Engineer: A tryptophan on a target helix, with hydrophobic neighbours and a run of acidic residues just after it, marks this site on DNA damage-inducible protein I.

Target: MRIEVTIAKTSPLPAGAIDALAGELSRRIQYAFPDNESHVSVRYASANNLSVIGATKEDKQRISEILQETWESADDWFVSE

Starting 87-residue minibinder: LRALFRAALEFQLLRIEESGLSANDPEVQAEYARAEAEGAAIFAAEEAAEREEDRRRRRRLRRFYRRQLRRVIREFRRFVRRYRRRN

Computed backbone of the complex, before any changes:
């Protein structure tokens, strides 16, 4: 399955956060879906979005919740100033 | 950390719109504003706490305020979940 997160260019994240989010989200998704191969990308675009390709509706919902938990715990995976 | 906090709230608004609902609903906007205001107060308190000279107390305060930021985000997520179920 392929997970694509876009961050609106008008609300940029700190340096390094894009890569850190991609890494942490990939780890959490692999833990939750160990039998699936997955690819996570995080990039800037015109709007915030989560796109999940090659997953069931229930798995897409689960991935959306994982993303929200990842945001909630940002101080665990992103070191900032 | 402010940008990450905002992203967390913004992605919750995205979940509302993905459900066919409007994030512009006054109830949703009021809760977003409350969460943002509380986050701003916590950020200001953390900045003040960074002036603490005792390294151990400074680290403890930082952890405390970061837990409060998590709570604010979690509360908004719970509101969004209830709002989506109700509608």
């Amino acid at each position: 399955m392929r997970i694509e997160v876009t961050i609106a260019k008008t609300s940029p994240l700190p340096a390094g956060a894009i890569d850190a989010l991609a890494g942490e989200l990939s780890r959490r998704i692999q833990y939750a879906f160990p039998d699936n191969e997955s690819h996570v990308s995080v990039r800037y675009a015109s709007a915030n979005n989560l796109s999940v390709i090659g997953a069931t509706k229930e798995d897409k919902q689960r991935i959306s919740e994982i993303l929200q938990e990842t945001w909630e715990s940002a101080d665990d995976w992103f070191v900032s100033e | 950390l402010r940008a990450l906090f905002r992203a967390a709230l913004e992605f919750q608004l995205l979940r509302i719109e993905e459900s066919g609902l409007s994030a512009n609903d006054p109830e949703v906007q009021a809760e977003y504003a409350r969460a943002e205001a509380e986050g701003a107060a916590i950020f200001a308190a953390e900045e003040a706490a960074e002036r603490e000279e005792d390294r151990r107390r400074r680290r403890r305060l930082r952890r405390f305020y970061r837990r409060q930021l998590r709570r604010v985000i979690r509360e908004f997520r719970r509101f969004v979940r209830r709002y989506r179920r109700r509608n």

Analyst: That is Trp71, which faces the binder's helix 1, while helix 3 faces the acidic stretch. Every structure and binding effect here is computed, not measured.

Engineer: What does R66L do on helix 3, where Arg66 rests against the target's Asp75?

Analyst: Predicted affinity decreases. Leucine keeps that contact, but probably suits the acidic surroundings less than a positive charge does.

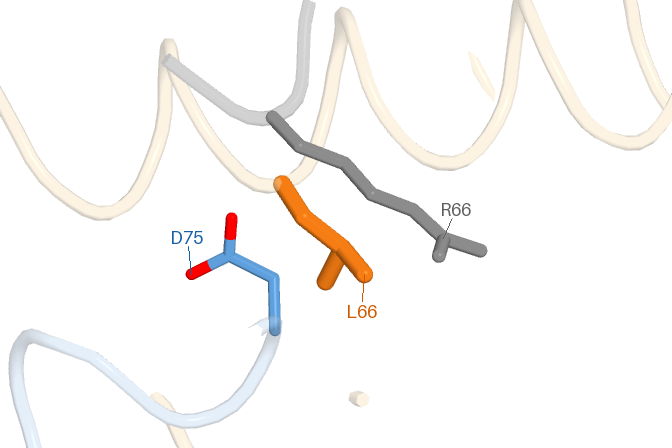
R66L beside Asp75, with the old side chain gray, the new one orange and target residues blue. Only one of the repeated predictions is pictured each time, with dashes for its possible hydrogen bonds; the text counts only contacts that most of the models share.

Engineer: And A7M/F11T on helix 1? Ala7 touches the target's Trp71, and Phe11 sits among its Val5, Ile7, Asn48, Leu67 and Trp71.

Analyst: Predicted affinity decreases sharply, and no reliable binding mode emerges. Threonine probably underfills the ring's space, though methionine may contribute.

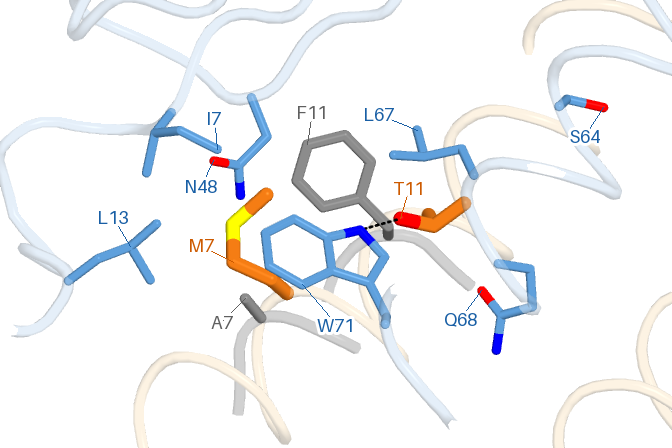
A7M/F11T near the target's Ile7, Asn48, Leu67 and Trp71.

Engineer: In A3K/Q12D, Ala3 starts against the target's Leu13, and Gln12 hydrogen-bonds to its Gln68.

Analyst: The pair decreases predicted affinity. The binder sits differently, and neither new residue holds a contact. Lysine may suit Leu13 poorly, or aspartate may be too short.

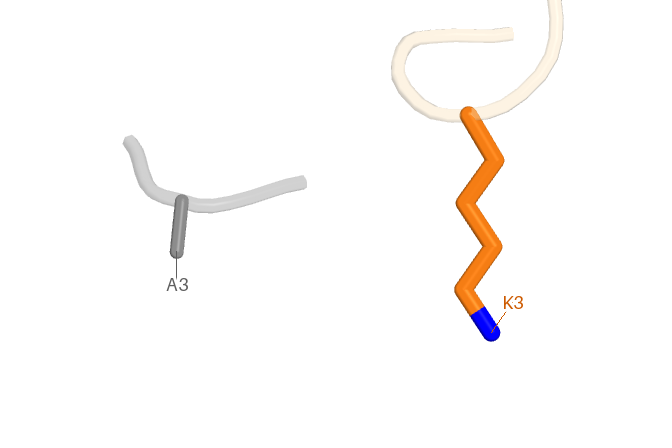
A3K, with the old binder laid onto the new pose and no target residue close enough to draw.

Engineer: What about L4E/R74D? Leu4 nestles against the target's Leu13, Ala74 and Phe78, while Arg74 forms a salt bridge with its Glu72.

Analyst: Predicted affinity decreases greatly, leaving the pose uncertain. Either substitution could be responsible: one puts charge in a hydrophobic patch, and the other sets acid against acid.

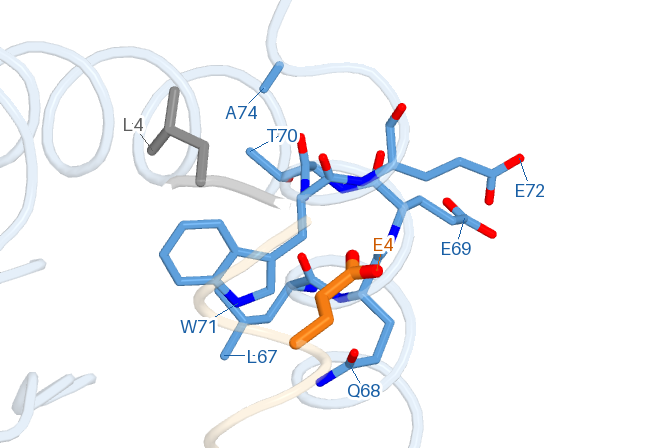
L4E laid onto the earlier pose, near the target's Trp71, Glu72 and Ala74.

Engineer: How does I73L fare? Ile73, on helix 3, leans on the target's Glu72.

Analyst: Predicted affinity increases, making this mutant the incumbent. Leucine keeps the contact, and the backbone of binder Ala8 gains a hydrogen bond to Gln68, though binder Arg74 loses its packing against Glu72. Leucine's greater helix preference may help.

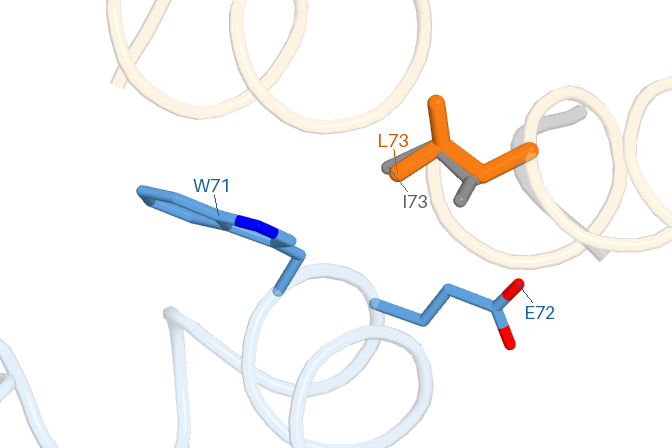
I73L beside the target's Trp71 and Glu72.

Engineer: With Leu73 in place, what does Q12H do? Gln12 both touches and hydrogen-bonds to the target's Gln68.

Analyst: It brings a large decrease in predicted affinity. Histidine keeps both interactions, and binder Leu4 loses touch with the target's Ala74, which hardly explains so large a change.

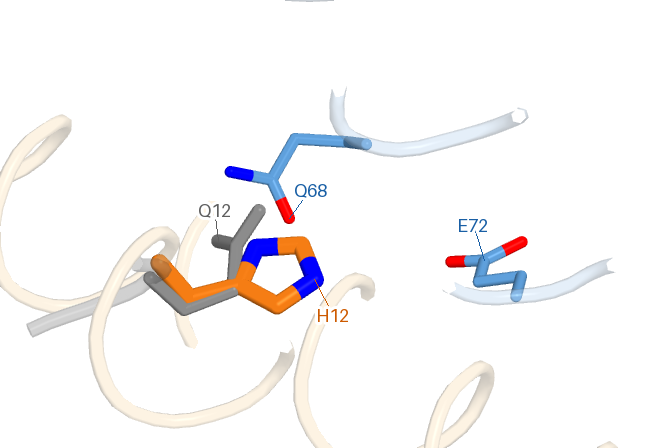
Q12H with the target's Gln68 and Glu72.

Engineer: And A7F/F11Y, replacing the alanine on the target's Trp71 and the phenylalanine in the pocket beside it?

Analyst: Predicted affinity decreases steeply, with no dependable pose. A ring at 7 may crowd the site, or tyrosine's hydroxyl may fit the pocket badly.

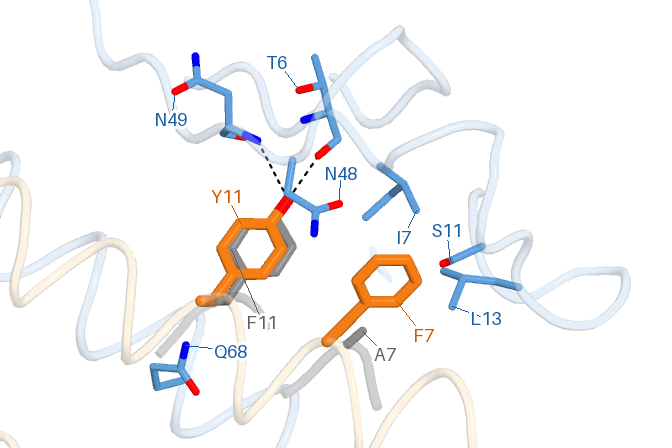
A7F/F11Y near the target's Ile7, Leu13, Asn48 and Asn49.

Engineer: Take A7K/A8G. Both alanines touch the target's Trp71, and Ala8 has that backbone bond to Gln68.

Analyst: Here predicted affinity increases, and both substitutions join Leu73 in the incumbent. Lys7 lies along the target's Leu13 and Trp71, hydrogen-bonding to Asn48 and the Ser11 backbone. Gly8 keeps the Gln68 bond but leaves Trp71. Lysine's greasy stem and polar tip seem to suit this mixed surface, though neither substitution is tested alone.

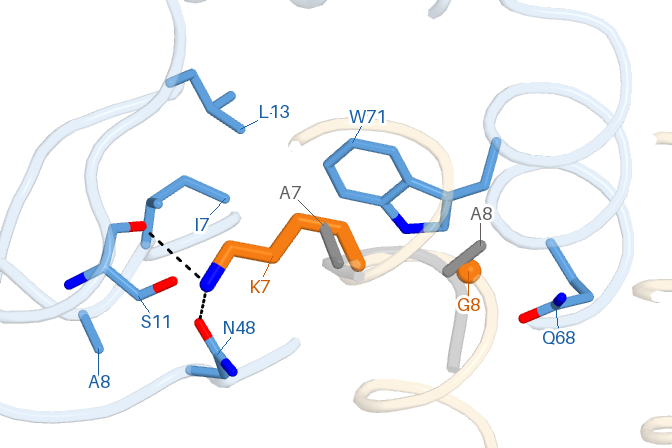
A7K/A8G among the target's Ser11, Leu13, Asn48, Gln68 and Trp71.

Engineer: What happens with E10Q on helix 1, where Glu10 hydrogen-bonds to the target's Asn48?

Analyst: Predicted affinity decreases markedly, and the binder cannot be placed with confidence. The shapes are similar, so the charge probably matters, perhaps for accepting that bond or steadying the binder's own Lys7.

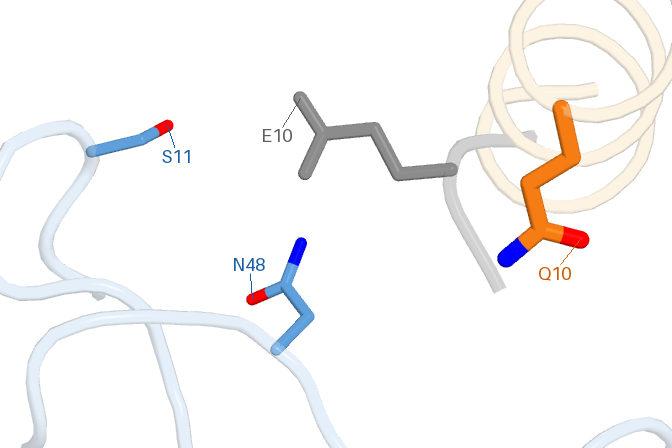
E10Q laid onto the earlier pose, near the target's Ser11 and Asn48.

Engineer: And E18I? Glu18, further along helix 1, only grazes the target's Leu50.

Analyst: The decrease in predicted affinity is large. Isoleucine finds no lasting contact, and binder Arg74 loses its bridge to Glu72. The effect may be indirect, through the binder's own structure.

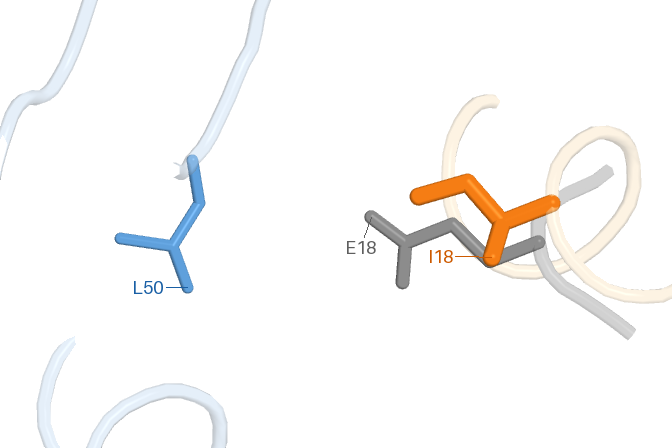
E18I near the target's Leu50.

Engineer: In R6Y/R70H, Arg6 brushes the target's Ser11, while Arg70 touches its Ser73 and forms salt bridges with Asp75 and Asp76.

Analyst: Predicted affinity decreases substantially. Tyr6 has no stable partner. His70 hydrogen-bonds to Asp75 and the Glu72 backbone, but the aspartate bridges vanish, as does Arg74's to Glu72. Lost charge pairing is plausible, although tyrosine may share the blame.

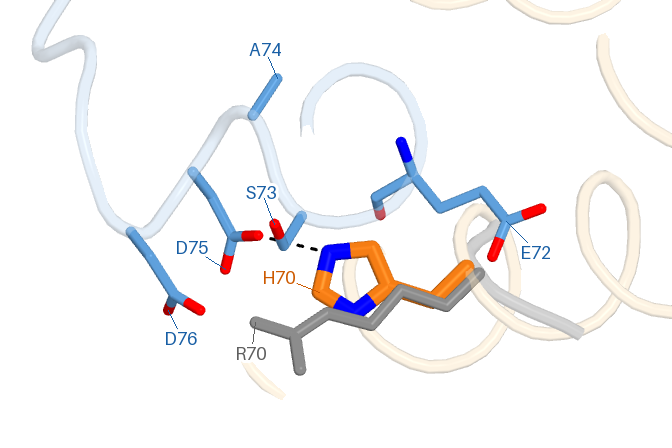
R70H beside the target's Glu72, Ser73, Asp75 and Asp76.

Engineer: What of R70N/R74A? Those arginines pair with the target's two aspartates and Glu72, respectively.

Analyst: Again predicted affinity decreases sharply, this time without a trustworthy pose. Neutral replacements cannot form salt bridges, which likely loosens helix 3.

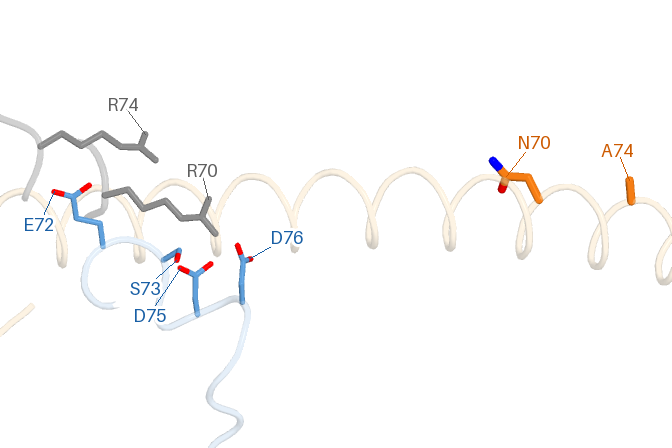
R70N/R74A laid onto the earlier pose, facing the target's Glu72, Asp75 and Asp76.

Engineer: And F11M by itself? Phe11 now touches the target's Val5, Ile7, Asn48, Asn49, Leu67 and Trp71.

Analyst: That alone decreases predicted affinity greatly, and no clear pose remains. Methionine is hydrophobic too, so the pocket seems to need the ring's flat, rigid shape.

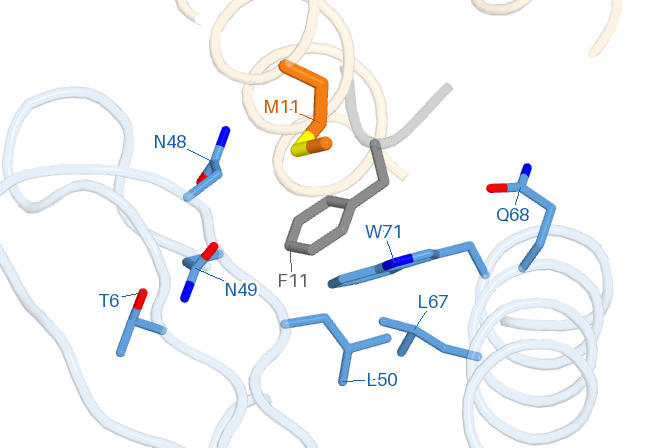
F11M laid onto the earlier pose, among the target's Asn48, Asn49, Leu67 and Trp71.

Engineer: How about R70W/R74E, at the arginines bridging to the target's Asp75, Asp76 and Glu72?

Analyst: A steep decrease in predicted affinity follows. Trp70 lies against the target's Glu72, Ala74 and Asp75, hydrogen-bonding to the last, while Glu74 scarcely reaches Glu72. Binder Arg66 gains a bridge to Asp75, apparently too little to replace those lost.

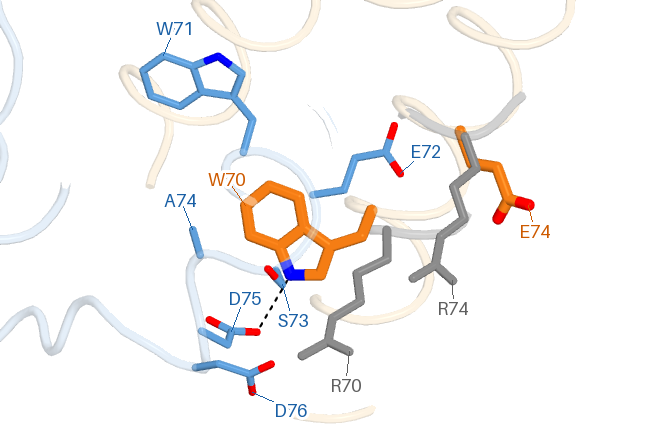
R70W/R74E along the target's stretch from Trp71 to Asp76.

Engineer: And F11L/E18Y, changing the ring beside the target's Trp71 and the glutamate skimming its Leu50?

Analyst: Predicted affinity decreases heavily, and the binding mode is unresolved. Leucine may not fill the pocket, but both positions have proved sensitive alone.

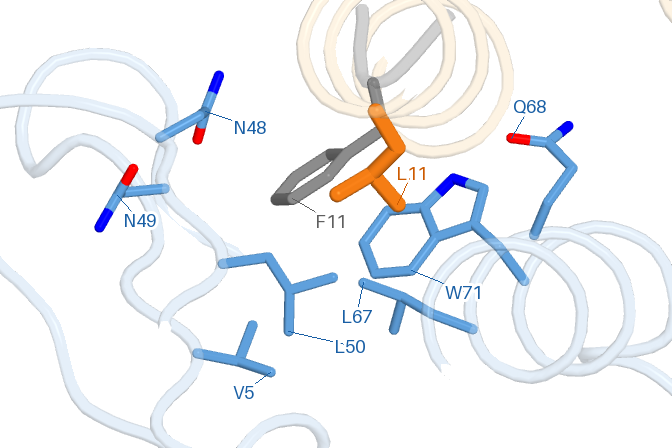
F11L among the target's Val5, Asn48, Leu67 and Trp71.

Engineer: What does Q12E do, given Gln12's hydrogen bond to the target's Gln68?

Analyst: It decreases predicted affinity, though less than histidine does. The bond and packing persist, so contacts don't explain it. Negative charge may be unwelcome near this acidic surface.

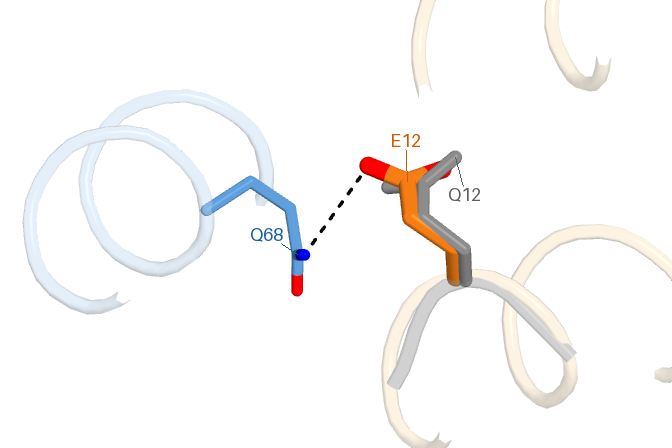
Q12E beside the target's Gln68.

Engineer: And K7H? Lys7 spans the target's Leu13 and Trp71 and bonds to Asn48 and the Ser11 backbone.

Analyst: Predicted affinity decreases strongly, with no convincing pose. Histidine is shorter, stiffer and mostly neutral, so it probably cannot reproduce that combination.

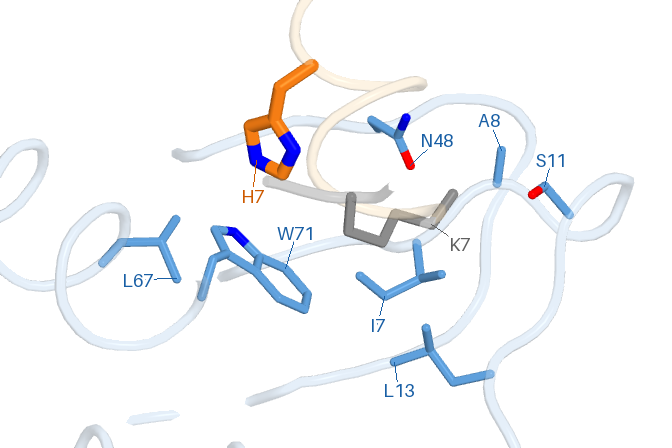
K7H laid onto the earlier pose, near the target's Ser11, Leu13, Asn48 and Trp71.

Engineer: Which design comes out best overall?

Analyst: The one carrying A7K/A8G/I73L. Its predicted affinity increases greatly over the start, and its interface is modelled with confidence.

Final sequence: LRALFRKGLEFQLLRIEESGLSANDPEVQAEYARAEAEGAAIFAAEEAAEREEDRRRRRRLRRFYRRQLRRVLREFRRFVRRYRRRN

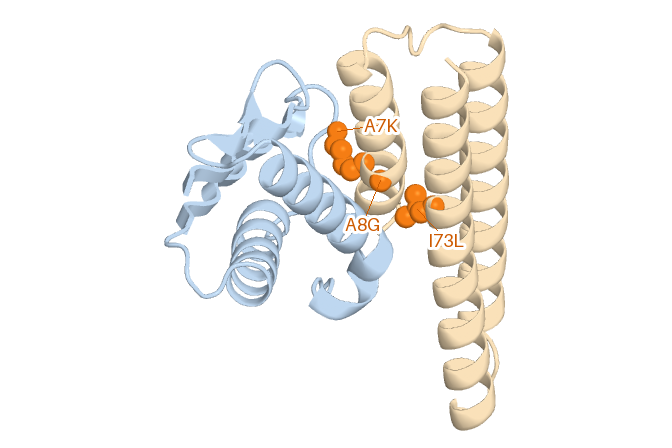
The final complex, target pale blue and binder pale orange, with side chains that differ from the start as orange spheres.

Engineer: So what does this target want from a binder?

Analyst: On helix 1, the predictions favor Phe11 in the pocket beside the target's Trp71, with hydrophobic Leu4 against its Leu13 and Phe78. They favor long, polar-tipped Lys7, paired with Gly8, plus Glu10 toward the target's Asn48, neutral Gln12 toward its Gln68, and Glu18 at the edge. On helix 3, they favor Leu73 and arginines at 66, 70, 74 and 77 facing the target's Glu72, Asp75 and Asp76, although Leu4, Arg70 and Arg74 change only in pairs and Arg77 is untested. They argue against replacing Phe11, putting a ring at 7 or 12, or removing positive charge opposite the acidic stretch.